Client: The target is a GNAT family N-acetyltransferase from Actinomycetes: MEITRIRKGSTEDIPVILGLLDGAVDWLVSQGRTRQWGTQHWSQRPRAAEVVHRLVKAGDPWIAEIDGFPAGTLTLSEGPGDYIAPLDEPERYIHLLAADHRFTGRGVGSALLAHAAEETRRAGFSLLRVDCYAGDDGKLVAYYERSGFTRTEAFTYGEDRWPGQVLARRV
The starting nanobody is: EVQLVESGGGLVQTGDSLRLSCAASGSDISTYAVAWFRQAPGKQRELVARVYHNGKAKYADFAKVRFTISRDTAKQTVYLQMSSLRPEDTAVYYCAVYIWYLEYWGQGTQVTVSS

Here is the predicted structure of the unmutated complex.
């Protein structure tokens, strides 16, 4: 099944973006994967909803659609969240990547990542980065690597030692 | 829930040094990004210095030479060493911790630099 388009989003899409994030939590939980994003919906956590609003307002949200229905999202910005050191090199950075699990196997995430790379190049940047959860046998890290990203810095986070990985792609 | 308490502010003279402390409780902040901000009367809050998860530090231009951020992981405390203070450094200084995208702030400590 093909993505029918990837469109520029806005703050008006925040309810859609939260729905996609909430659905991603439900899917992860159904797979026994509770360390990446926990078990509580983003929309039910006021501080998390505020984070989504802030990232979408300051960045460039993109919505992938299948037959007019939202199937996935990501938001591009000029750097990582404040918990990761920025580089001196100008860059674009991926936040809030989520795909609707009902379209699993349809290439929604891969299409969004290819779009992010193309938008990065068009905007005159050579570097696209992301960070992600590195647990669950490295499934998410491998996913990014299949999309042309290379591991750079690994990190651990908090007393639970949440494993994280920064990845980079030259575009 | 992480809680942050700033201390070490006060009234000092131009040219003095001052060390601000930010004590963290309720969570181990060893691997989080932590920062100092300041807000002068009638101005927007601005970054002074930040220490990232990997130990690197970044400074605002006005702070690069005169200020040093550091942390003591054993005491769960972040410091801002300020030297060669000037009247324009007069502000409320705030400590911040970034746990993922979430921001936690202290209540601030006043620094006043007289001529």

Consultant: Every structure and outcome here comes from computational prediction, not from measurement.

Client: The first candidate changes binder tyrosine 52 to asparagine, numbering sequentially along each chain. This CDR2 tyrosine rests on the target's Ile84, Ala85 and Pro86. Is binding predicted to be tighter or looser?

Consultant: Much looser, so Tyr52 stays. The mutant cannot be placed on the target with confidence. Asparagine is probably too small and polar to cover that nonpolar stretch of loop.

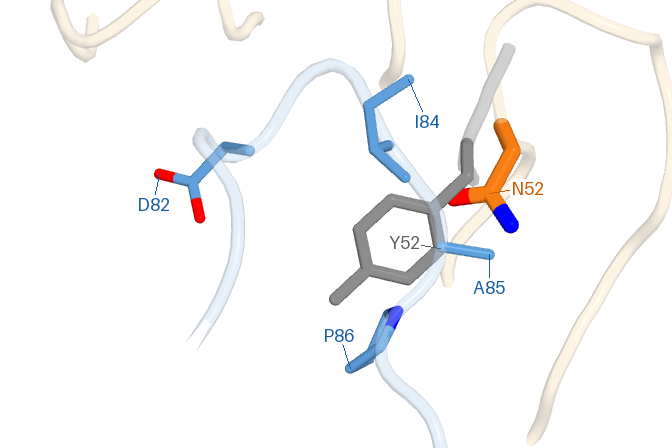
Tyrosine 52 to asparagine, with the old side chain gray, the new one orange, and target Asp82, Ile84, Ala85 and Pro86 blue. The close-ups each come from a single predicted structure, whose polar contacts are dashed; some don't hold up in repeat predictions, and the text doesn't count them.

Client: In CDR1, Tyr32 touches target Tyr157 and Gly158, and Ala33 touches target Tyr83. How do tyrosine 32 to valine and alanine 33 to threonine together change affinity?

Consultant: They are predicted to raise it, and this becomes the working design. Val32 keeps the contact with target Tyr157, while Thr33 lies against target Asp82 and Tyr83 and hydrogen bonds to their backbone. Binder Thr31 shifts its hydrogen bond from target Gly158 to Thr156. A small hydroxyl-bearing side chain plausibly suits the exposed loop backbone, but neither mutation can be credited alone.

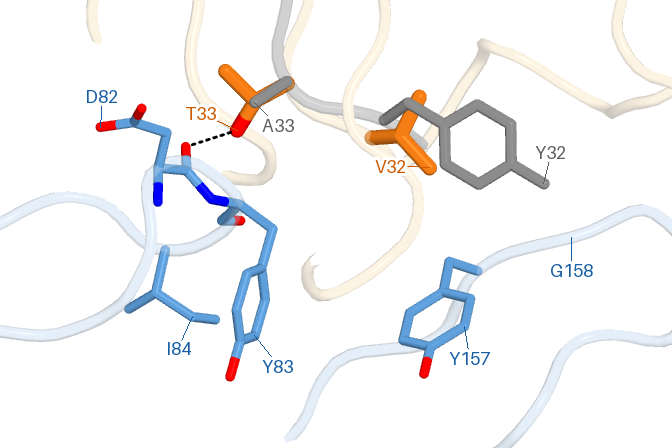
Tyrosine 32 to valine and alanine 33 to threonine, with target Asp82, Tyr83, Tyr157 and Gly158.

Client: Which direction does binding move with threonine 31 to leucine, at the CDR1 residue now bonded to the backbone of target Thr156?

Consultant: Downward in the prediction, so Thr31 remains. Leucine only grazes target Thr156 and Arg161. It likely gives up the hydroxyl's hydrogen bond without gaining useful packing.

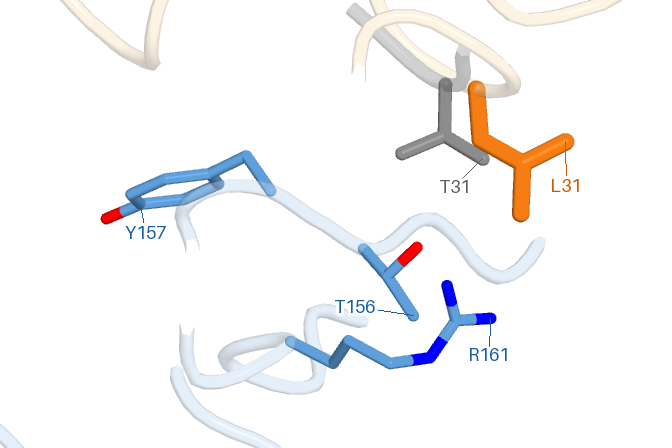
Threonine 31 to leucine, near target Thr156, Tyr157 and Arg161.

Client: Gly26 in CDR1 hardly reaches target Glu159. Does glycine 26 to alanine bind more tightly or more loosely than the working design?

Consultant: Neither; it is expected to bind about as well, and glycine is kept. Alanine makes the same faint contact, which suggests that a methyl group has little to do at this edge of the interface.

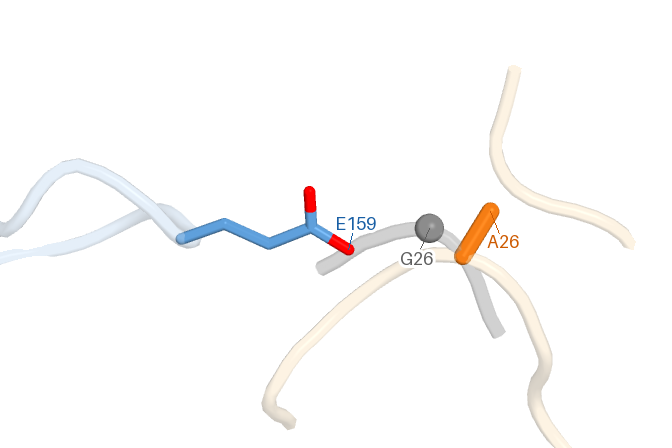
Glycine 26 to alanine, beside target Glu159.

Client: Its neighbor Ser27 brushes target Gly158 and Glu159. How does serine 27 to tyrosine change affinity?

Consultant: It lowers the computed affinity and is dropped. Tyr27 settles against target Gly158, but binder Val32 loses its contact with target Tyr157, and binder His53 with target Ala85. The bulky ring may nudge the nanobody out of a better fit.

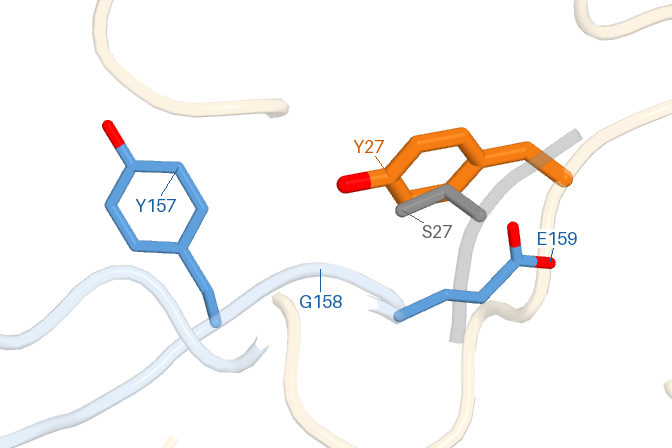
Serine 27 to tyrosine, with target Tyr157, Gly158 and Glu159.

Client: Trp100 in CDR3 sits among target Trp37, Trp42, Tyr83 and Tyr157, and hydrogen bonds to Tyr83. Which way does binding move with tryptophan 100 to phenylalanine?

Consultant: Upward, by prediction, and Phe100 joins the working design. It nestles against target Tyr83, Tyr157 and Trp162. CDR1 adjusts too: Asp28 and Thr31 gain hydrogen bonds to target Glu159 and Gly158, while the loop's bonds to target Thr156 and Asp82 disappear. The smaller ring may fit this aromatic cluster more comfortably.

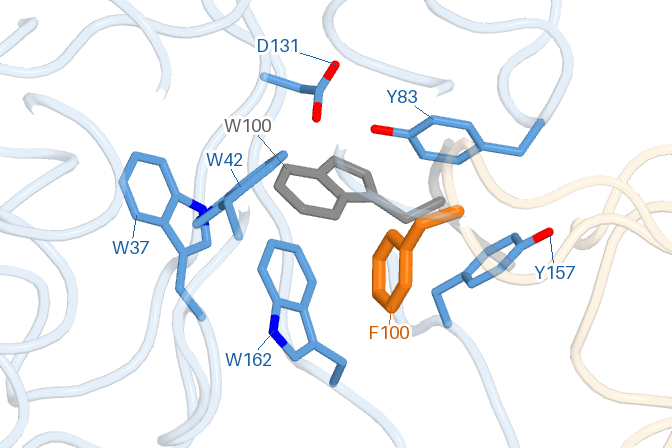
Tryptophan 100 to phenylalanine, among target Trp37, Trp42, Tyr83, Tyr157 and Trp162.

Client: Tyr101 in CDR3 contacts target Val51, Leu55, Gly81, Tyr83 and His95. It hydrogen bonds to His95 and, through its own backbone, to target Arg54. Does tyrosine 101 to aspartate tighten or loosen binding?

Consultant: Neither; predicted binding is about level, and Tyr101 stays. Aspartate retains only the contacts with target Val51 and Tyr83 and the backbone bond to Arg54. The contacts do not explain the tolerance, though a negative charge near that arginine might offset the lost packing.

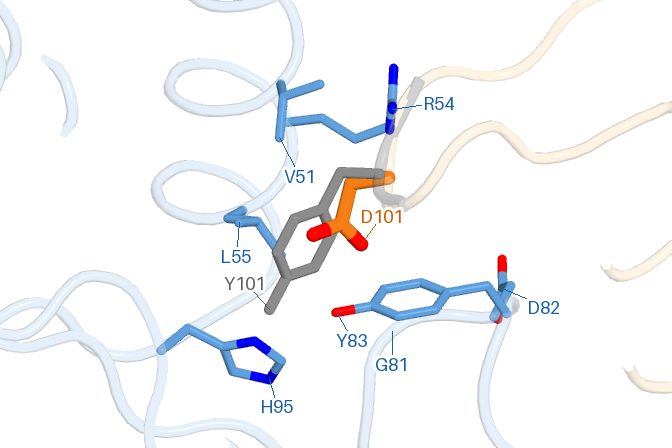
Tyrosine 101 to aspartate, with target Val51, Arg54, Leu55, Tyr83 and His95.

Client: Leu102 and Tyr104 in CDR3 both lean on Arg47 in a target helix. What do leucine 102 to glutamine and tyrosine 104 to arginine do to affinity?

Consultant: They sharply lower the predicted affinity, and neither is kept. No reliable binding arrangement emerges. Lost packing around target Arg47 and a new positive charge beside it could both contribute, but the pair cannot be separated here.

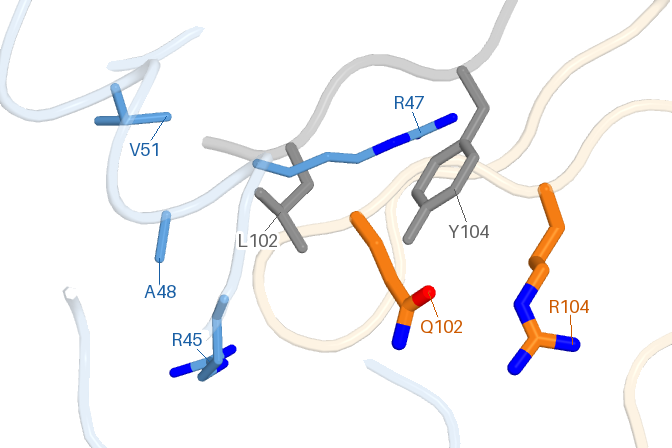
Leucine 102 to glutamine and tyrosine 104 to arginine, near target Arg45, Arg47, Ala48 and Val51.

Client: Arg50 in CDR2 touches target Asp82, and binder Phe100 meets target Tyr83, Tyr157 and Trp162. Where does binding go with arginine 50 to isoleucine plus phenylalanine 100 to methionine?

Consultant: Downward, as modelled, so the working design stands. Ile50 has no lasting contact, while Met100 reaches the same aromatic residues as before. CDR1 trades its bonds to target Gly158 and Glu159 for ones to Thr156 and Asp82. The cost could come from removing a positive charge near target Asp82, from losing the ring, or from both.

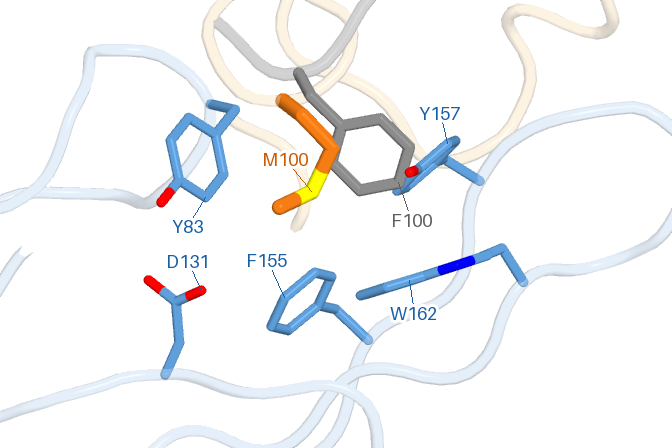
Phenylalanine 100 to methionine, with target Tyr83, Phe155, Tyr157 and Trp162.

Client: Binder Tyr101 still spans the target from Val51 and Leu55 to Tyr83 and His95. Is binding tighter or looser with tyrosine 101 to asparagine?

Consultant: Far looser in the prediction, and the mutation is set aside. Asn101 keeps target Val51, Leu55, Tyr83 and the bond to Arg54, but loses Gly81 and His95, and CDR1 loses its bonds to target Gly158 and Glu159. The missing ring cannot be the whole reason, since aspartate lacks it too. Neutral asparagine may have no electrostatic attraction to offer in exchange.

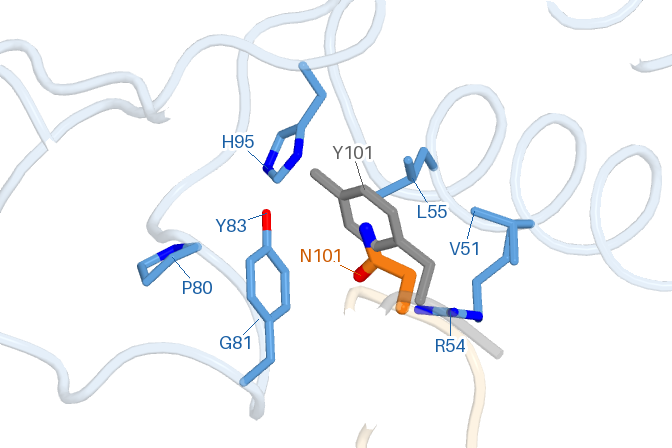
Tyrosine 101 to asparagine, with target Val51, Arg54, Leu55, Tyr83 and His95.

Client: Thr33 in CDR1 rests on target Tyr83 and bonds to its backbone, while its own backbone bonds to target Tyr157. How does threonine 33 to tyrosine change affinity?

Consultant: Expected affinity falls steeply, so Thr33 is retained. The complex is too uncertain to read new contacts from. Alanine and threonine both fit here, so the space is probably too tight for a ring.

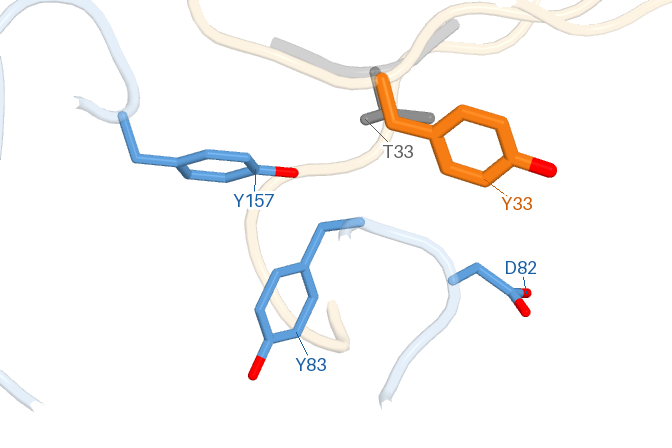
Threonine 33 to tyrosine, beside target Asp82, Tyr83 and Tyr157.

Client: Which direction does binding take with tyrosine 104 to lysine, where the binder's ring lies against target Arg47?

Consultant: Strongly downward, by prediction, and Tyr104 stays. Lysine finds no stable partner, and gains elsewhere, including a salt bridge from binder Asp28 to target Arg161, do not compensate. An aromatic face can pair favorably with arginine, whereas lysine is likely repelled.

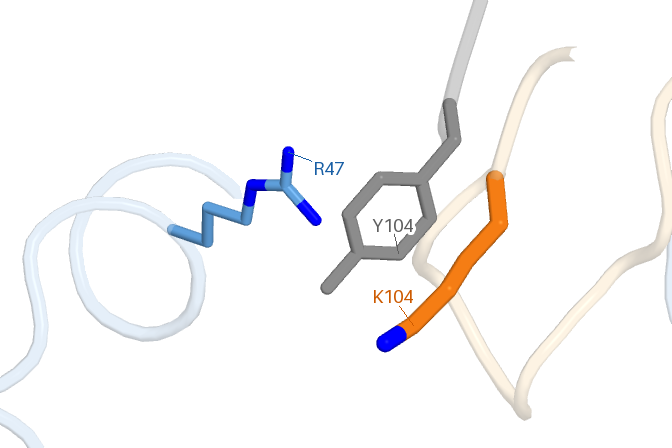
Tyrosine 104 to lysine, near target Arg47.

Client: Asp28 in CDR1 touches target Glu159 and bonds to it through the binder backbone. His53 in CDR2 contacts target Ile84, Phe155 and Tyr157 and bonds to the backbone of Tyr83. Do aspartate 28 to asparagine and histidine 53 to phenylalanine make binding tighter or looser?

Consultant: Tighter, as computed, and both enter the working design. Asn28 still touches target Glu159, and Phe53 presses against target Tyr83, Ile84, Phe155 and Tyr157, though neither keeps the old hydrogen bond. Phenylalanine may suit that hydrophobic patch better, and asparagine may ease repulsion from the glutamate. Their separate shares are unknown.

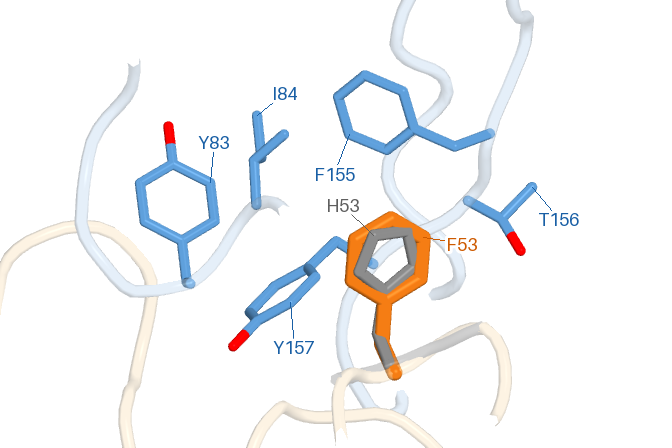
Histidine 53 to phenylalanine, among target Tyr83, Ile84, Phe155 and Tyr157.

Client: How does tyrosine 101 to tryptophan affect affinity, given that the binder's tyrosine lies between the target's helix and Tyr83 and bonds to its His95?

Consultant: It greatly lowers predicted affinity and is not adopted. Despite its size, Trp101 loses target Leu55, Gly81 and His95, keeping Val51, Tyr83 and the bond to Arg54. Aspartate makes those same contacts without a penalty, so tryptophan may fit awkwardly while offering no compensating charge.

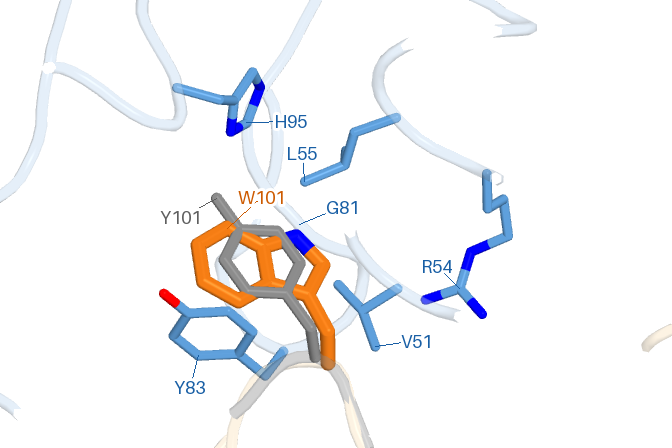
Tyrosine 101 to tryptophan, with target Val51, Arg54, Leu55, Tyr83 and His95.

Client: Binder Phe100 occupies the target's aromatic cluster. Glu103, also in CDR3, bonds through its backbone to target Arg47 and sits near the like-charged target Asp82. Which way does binding move with phenylalanine 100 to valine and glutamate 103 to tyrosine?

Consultant: Far downward in the prediction, so both are discarded. Tyr103 touches and hydrogen bonds to target Asp82, but Val100 merely skims target Val51, and binder Thr33 loses its hold on target Tyr83. Vacating the aromatic cluster is a plausible cause, although neither mutation is seen alone.

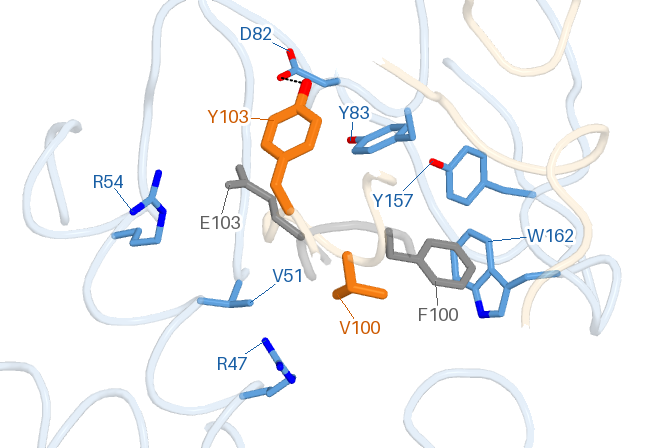
Phenylalanine 100 to valine and glutamate 103 to tyrosine, with target Arg47, Val51, Asp82, Tyr83, Tyr157 and Trp162.

Client: Binder Tyr101 fills the site around target Val51, Tyr83 and His95, and binder Tyr104 covers target Arg47. Is binding tighter or looser with tyrosine 101 to asparagine and tyrosine 104 to asparagine?

Consultant: It is predicted to be much looser, and both tyrosines remain. There is no dependable placement to inspect. Asn101 is already very costly alone in an earlier candidate, so this says little about Asn104.

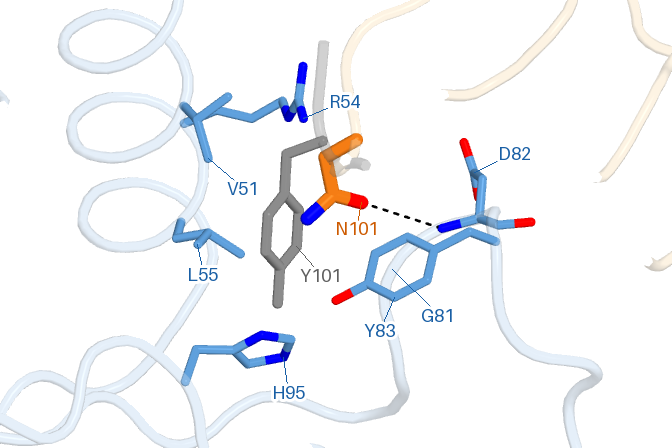
Tyrosine 101 to asparagine, near target Val51, Arg54, Leu55, Asp82, Tyr83 and His95.

Client: Which design comes out best overall?

Consultant: The one carrying aspartate 28 to asparagine, tyrosine 32 to valine, alanine 33 to threonine, histidine 53 to phenylalanine and tryptophan 100 to phenylalanine. Its interface is confidently modelled, and it is predicted to bind far better than the starting nanobody: EVQLVESGGGLVQTGDSLRLSCAASGSNISTVTVAWFRQAPGKQRELVARVYFNGKAKYADFAKVRFTISRDTAKQTVYLQMSSLRPEDTAVYYCAVYIFYLEYWGQGTQVTVSS

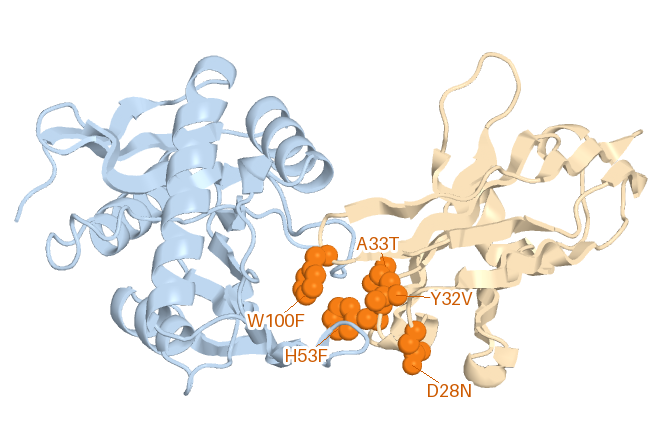
The whole final complex, with the target pale blue, the binder pale orange and the side chains that differ from the start as orange spheres.

Client: What does this target want from a binder?

Consultant: The predictions favor well-fitted aromatic rings: Tyr52 on the target loop around Ile84, Phe100 among target Tyr83, Tyr157 and Trp162, and Tyr104 against target Arg47. Binder position 101 suits tyrosine reaching target His95, with aspartate about as good. In CDR1 they favor threonines at 31 and 33, bonding to the target's backbone. The gain with Thr33 comes jointly with Val32, as the gain with Phe53 on the hydrophobic patch does with Asn28.

They disfavor tyrosine at binder positions 27 and 33, leucine at 31, asparagine at 52 or 101, tryptophan at 101 and a positive charge at 104. On the weaker evidence of paired mutations, they also favor keeping Arg50, Leu102 and a ring at position 100.